# Side-chain swaps in a nanobody against a Pseudanabaena helix-turn-helix protein

The target is a helix-turn-helix domain-containing protein from Pseudanabaena.

Target sequence: MNTDTDLESPLMRLRTLRRITQRELADALNVSVTTIKNWESGRSVPTLSIGQFKTLMKTLRIKNIEELPDSFAPQPIEDPPDDD

Starting nanobody, numbered sequentially like the target: QVQLQESGGGLVQAGGSLRLSCAASGTTISSNTVGWYRQAPGKEREFVATIIRGALTLYADSVKGRFTISRDNAKNTVYLQMNSLKPEDTAVYYCAVARRRGSGGESSYDYWGQGTQVTVSS

Computed backbone of the complex, before any changes:
Amino acid sequence: MNTDTDLESPLMRLRTLRRITQRELADALNVSVTTIKNWESGRSVPTLSIGQFKTLMKTLRIKNIEELPDSFAPQPIEDPPDDD
Amino acid sequence: QVQLQESGGGLVQAGGSLRLSCAASGTTISSNTVGWYRQAPGKEREFVATIIRGALTLYADSVKGRFTISRDNAKNTVYLQMNSLKPEDTAVYYCAVARRRGSGGESSYDYWGQGTQVTVSS
């Protein structure tokens, strides 16, 4: 099966899992909504200060660096999205 | 036997630019966390920038917007592009590699390069 139509940014998935809009995430990180859109589309890699990084981890409830995806750009959805 | 070799340092006028390179052997840069640190004479070593695999980049507040960390996976090399340099950026710059399973902190770096001198004249 071709899964091209199922490409999804891990950033968008984590954000929507926490029921946070792009605007809300942008406000939390003190960046523009356009910046969040660029990260989720893969146009740019997230570029953060240490403070922004801590806020991102807390907001998305990521507890350590090993839980970060290898990229936030759109990826094929290979694992079930509702794994425990 | 991980080895890191920095290059690209030198003397530059304030407001100028330099690009530092960190070429690695014995490990794959794209699978790891790679950072740049700097140490001025009489000062403690301080964080400059980090690239965490393909996920994100981090910067010290003092360099964010002026410095850019990037990498070339084919050359197994990490770069630090330094623009709008200031005299306070004068330091020896080191690259370092952290094990993938290390802590998320700066103290997780296992391998360090020899350093490259950057001198910014006023």

All structures and outcomes here are computed predictions, and none has been checked by experiment.

## 1. A55S and G104P

The first design combines A55S in the binder's CDR2 with G104P in CDR3, and ranks far lower than the starting nanobody. Originally, A55 makes a backbone hydrogen bond with target D70, while G104 has no steady partner. The variant cannot be placed reliably on the target, so contacts cannot show whether the polar serine or the rigid proline is responsible.

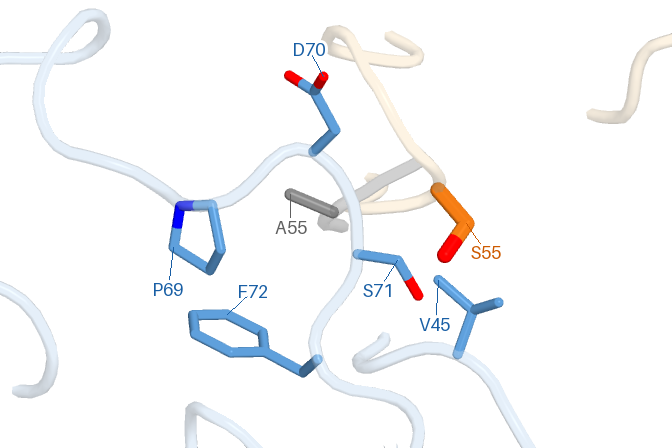
A55S laid onto the earlier pose near target D70 and F72, with the old side chain gray, the new one orange and target residues blue. Dashes in these pictures mark polar contacts in a single prediction; the discussion ignores those that don't recur across predictions.

## 2. L58I

Swapping in isoleucine, L58I in CDR2, has a positive predicted effect, and this design becomes the running best. Leucine rests against target L48, I50 and F53. Isoleucine keeps I50 and F53, while binder L56 gains contact with target L48 and F72. Branching closer to the backbone may let the loop settle better over this hydrophobic patch.

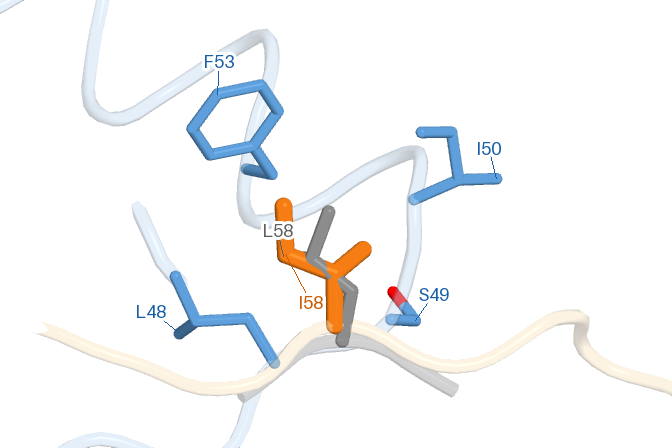
L58I beside target L48, I50 and F53.

## 3. R53Y

With R53Y in CDR2, the design ranks far lower than the running best. The arginine hydrogen-bonds to the backbone of target I65, L68 and P69 and forms a salt bridge with target D70. No dependable pose emerges for tyrosine, probably because a neutral ring cannot replace a flexible, charged group rich in hydrogen-bond donors.

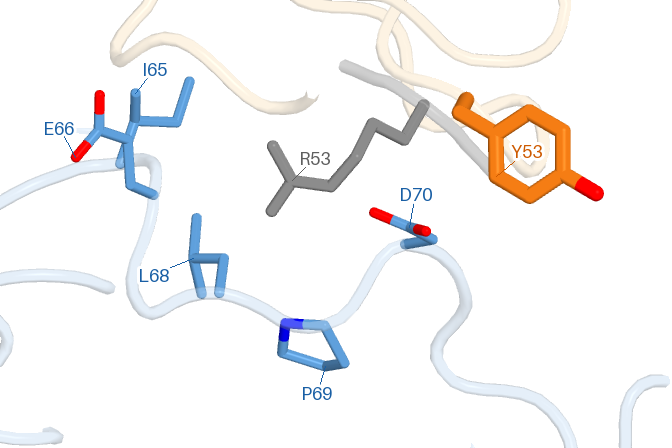
R53Y with target I65, L68, P69 and D70.

## 4. I52L

The predicted effect of I52L in CDR2 is negative. Isoleucine sits against target F53, I65 and L68, whereas leucine misses L68. Binder R53 also loses its hydrogen bonds to target I65 and L68, and binder A55 loses contact with target F72. Since the two side chains are isomers, shape appears to matter here.

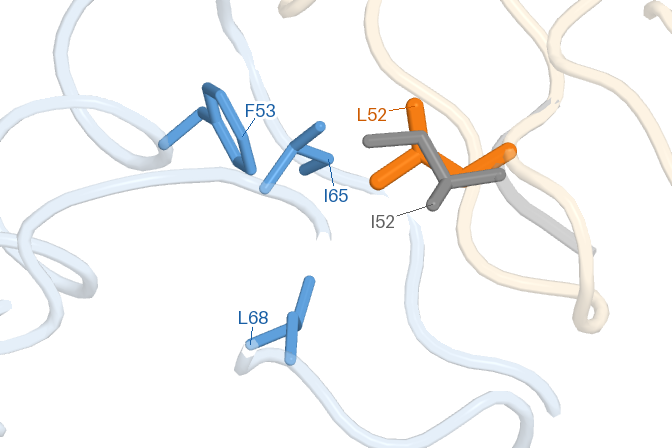
I52L among target F53, I65 and L68.

## 5. T33L and R53S

Pairing T33L in CDR1 with R53S lowers the ranking. T33 only grazes target I65, and leucine finds no lasting contact. Serine still touches target D70 but lacks the arginine's salt bridge and backbone hydrogen bonds. That loss is the likelier cause, although the swaps are not tested separately.

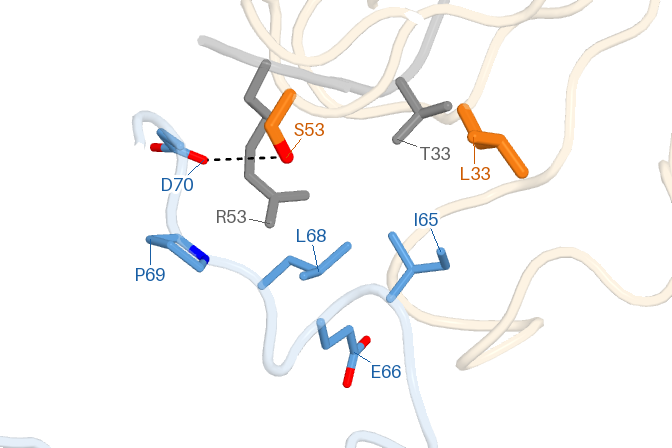
R53S and T33L with target I65, L68, P69 and D70.

## 6. I52H

The I52H design ranks lower than the running best. Histidine retains target I65 but gives up target F53 and L68, and binder R53 again loses its hydrogen bonds to target I65 and L68. A flat, polar ring seems poorly suited to this nonpolar site, where isoleucine may also help position the neighboring arginine.

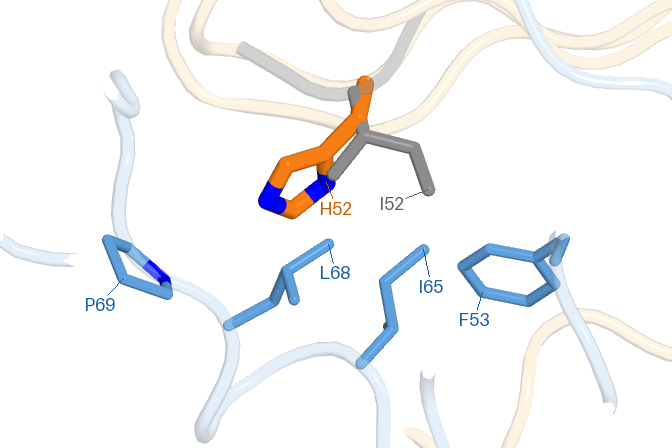
I52H near target F53, I65 and L68.

## 7. R53K and L56F

Together, the CDR2 swaps R53K and L56F have a negative predicted effect. Lysine preserves most of the arginine's interactions, missing the hydrogen bond to target P69. Binder L56 lies against target P46, L48, F53 and F72, but phenylalanine meets only S71 and F72, suggesting that the ring does not fit the same space. Either swap could contribute.

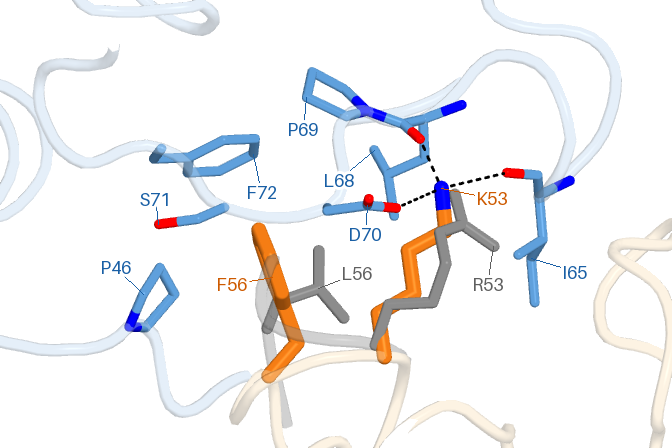
L56F and R53K with target P46, P69, D70, S71 and F72.

## 8. L56D and G104F

A design carrying L56D and G104F ranks far lower. In the running best, binder L56 covers hydrophobic target residues, while G104 only brushes target E66. The variant's placement is too uncertain to assign new contacts. Putting a carboxylate against a nonpolar surface is a plausible cost, but the phenylalanine's share is unknown.

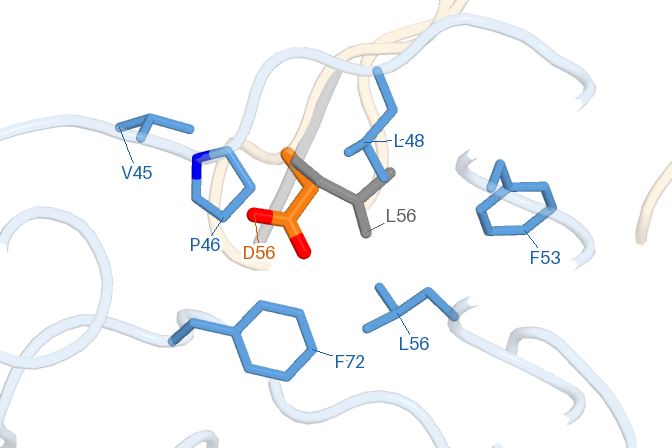
L56D laid onto the earlier pose beside target P46, L48, F53 and F72.

## 9. R100K and G104A

The CDR3 swaps R100K and G104A leave the ranking about level, and neither is carried forward. The salt bridge from R100 to target D70 disappears, and lysine has no steady partner. Alanine lightly touches target I65, binder R101 gains contact with target E66, and binder T57 adds a hydrogen bond to target P46. The salt bridge may be dispensable here, or these gains may offset its loss.

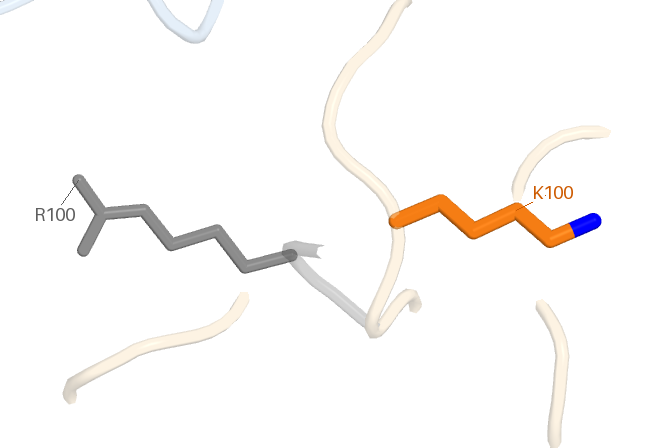
R100K, with the old binder laid onto the new pose and no target residue close enough to draw.

## 10. G54S and I58Y

For G54S with I58Y, both in CDR2, the predicted effect is strongly negative. G54 shares a backbone hydrogen bond with target D70, and I58 fits against target I50 and F53. The variant yields no trustworthy pose. Serine might disfavor a backbone conformation open to glycine, or tyrosine might crowd the hydrophobic patch.

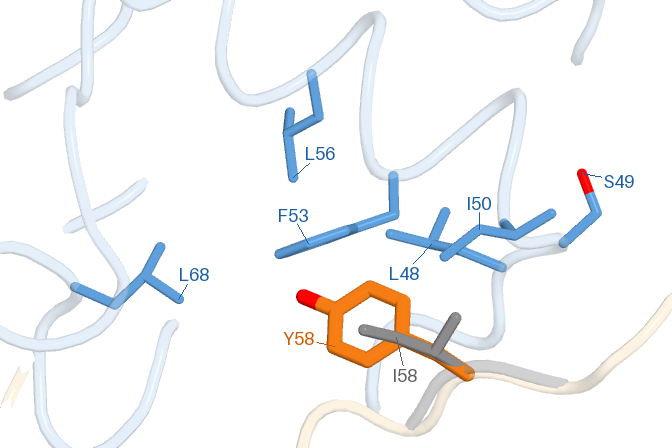
I58Y laid onto the earlier pose near target L48, I50 and F53.

## 11. R53K and R100K

Combining R53K with R100K puts the design far below the running best. K53 keeps the salt bridge to target D70 and the hydrogen bond to target L68, but not those to I65 and P69. K100 leaves D70 and merely skims target E66, while binder A55 loses its hold on target D70 and F72. Charge alone seems insufficient, perhaps because lysine lacks arginine's broad spread of donors.

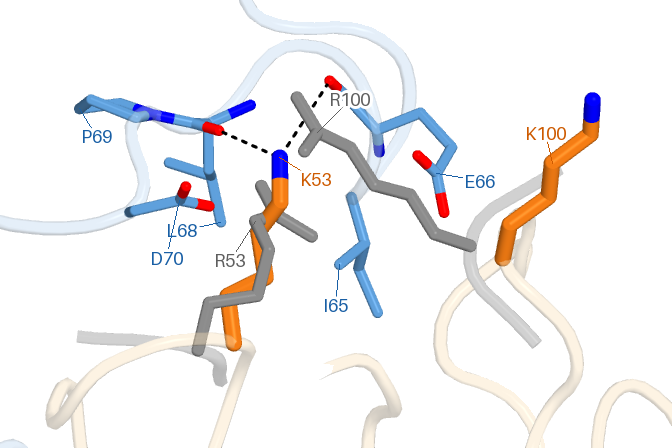
R53K and R100K with target I65, E66, L68, P69 and D70.

## 12. I52V and R53N

The adjacent swaps I52V and R53N have a large negative predicted effect. Valine loses target F53 and only just reaches target I65 and L68. Asparagine trades the arginine's hydrogen bonds and salt bridge for faint contact with target L68 and D70. Both side chains are shorter, so lost reach is a reasonable explanation.

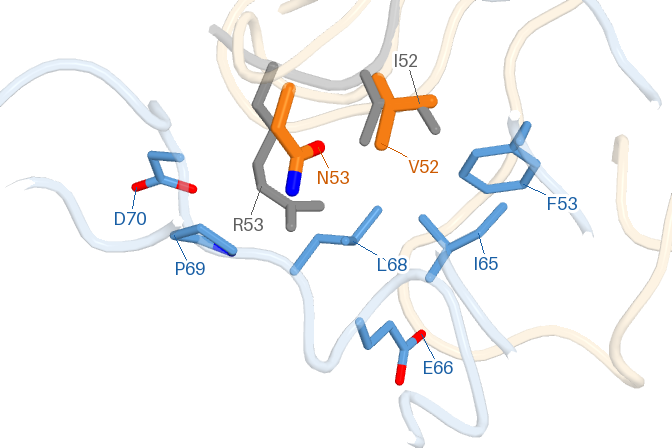
R53N and I52V beside target F53, I65, L68 and D70.

## 13. L56P and G104A

With L56P and G104A, the design ranks far lower. No reliable arrangement is found, leaving the new contacts unknown. G104A also appears in the level-ranking design 9, so suspicion falls on proline. It removes the leucine that reaches target P46, L48, F53 and F72, and may distort the CDR2 backbone.

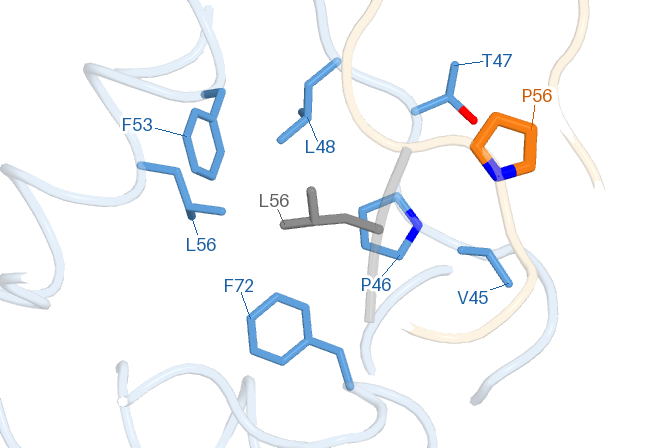
L56P laid onto the earlier pose near target P46, L48, F53 and F72.

## 14. A55V and G104Y

A design carrying A55V and G104Y ranks far higher and becomes the running best, with L58I retained. Valine keeps alanine's backbone hydrogen bond to target D70 and its contact with F72, and adds target L68, P69 and S71. Where glycine only brushes target E66, tyrosine lies against target F53 and I65. The added packing apparently outweighs a lost hydrogen bond between binder T57 and target T47, though neither swap can be credited alone.

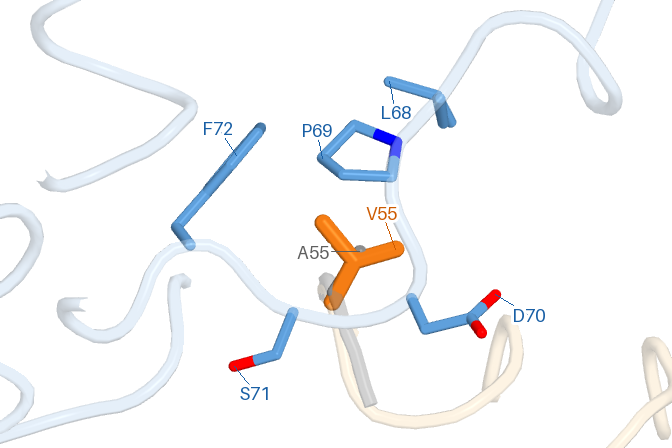
A55V among target L68, P69, D70, S71 and F72.

## 15. I52V and T57I

Against the new running best, the CDR2 swaps I52V and T57I have a negative predicted effect. Valine keeps target I65 but loses target F53 and L68. I57 preserves the backbone pairing with target P46 and L48 and touches target T47, yet lacks threonine's additional hydrogen bond to P46. Binder L56 also parts from P46. Losses at either swapped position could explain the drop.

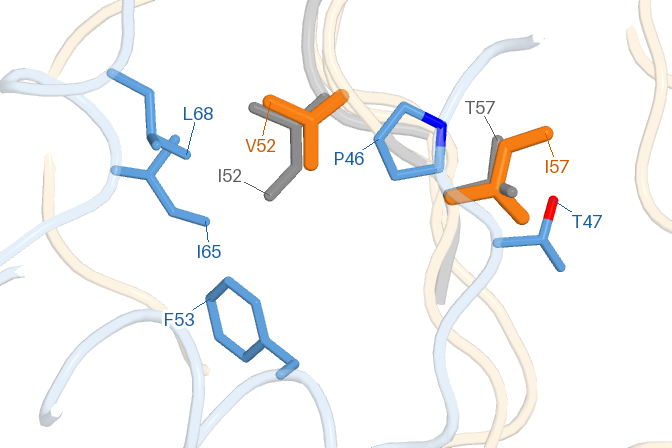
T57I and I52V with target P46, T47, F53, I65 and L68.

## 16. T57G

On its own, T57G has a strongly negative predicted effect. Glycine retains the backbone hydrogen bond with target L48 but loses the bonds to target P46. Further along the loop, binder G54 and V55 lose their backbone bonds to target D70. Threonine probably steadies this whole stretch, which flexible glycine cannot do.

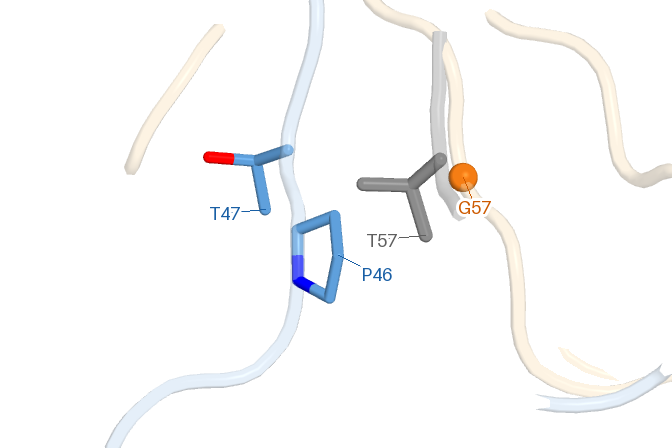
T57G beside target P46 and T47.

## 17. R53S and I58L

R53S together with I58L, a return to the starting leucine, ranks far lower than the running best. Serine replaces the arginine's polar network with a glancing contact to target D70. Leucine keeps target F53 and exchanges I50 for L48. Binder I52 loses target F53 and L68, and binder G54 loses its bond to D70. Contacts gained elsewhere seem not to compensate, and designs 2 and 5 suggest that both swaps carry a cost.

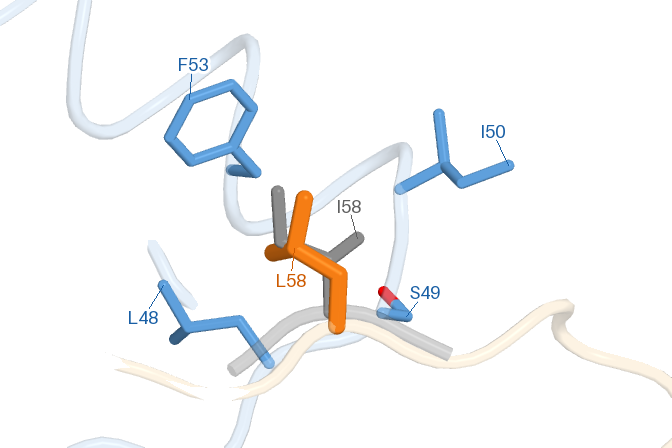
I58L near target L48, I50 and F53.

## The final design and what the target favors

The overall best is design 14, which carries A55V, L58I and G104Y. It ranks far higher than the start, and its interface is predicted with confidence.

Final sequence: QVQLQESGGGLVQAGGSLRLSCAASGTTISSNTVGWYRQAPGKEREFVATIIRGVLTIYADSVKGRFTISRDNAKNTVYLQMNSLKPEDTAVYYCAVARRRGSYGESSYDYWGQGTQVTVSS

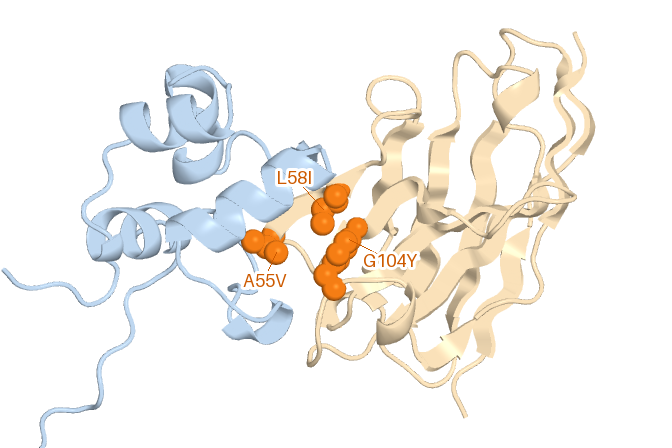
The final complex, with the target pale blue, the binder pale orange and side chains that differ from the start as orange spheres.

CDR2 carries most of the modelled interface. The predictions favor branched aliphatic side chains, binder I52, V55, L56 and I58, over the target's hydrophobic surface around L48, I50, F53, I65, L68 and F72. Valine at 55 is favored in company with tyrosine at 104, which extends this coverage from CDR3.

Among the polar interactions, the predictions favor arginine at binder position 53, where it engages both the target backbone and D70. They also support keeping binder G54, which bonds to D70 through its backbone, and T57, which pairs with target P46 and L48. Binder Y59 continues that pairing and framework F47 and K64 add contacts, although these positions are never varied. In CDR3, R100 and R101 form salt bridges with target D70 and E66.

The predictions argue against replacing binder R53, even with lysine, against reshaping or shortening I52, and against glycine at 57. Designs with a charged, aromatic or proline residue at 56, serine at 54 or 55, or tyrosine at 58 also rank lower, though each of these comes with a second swap that may share the blame.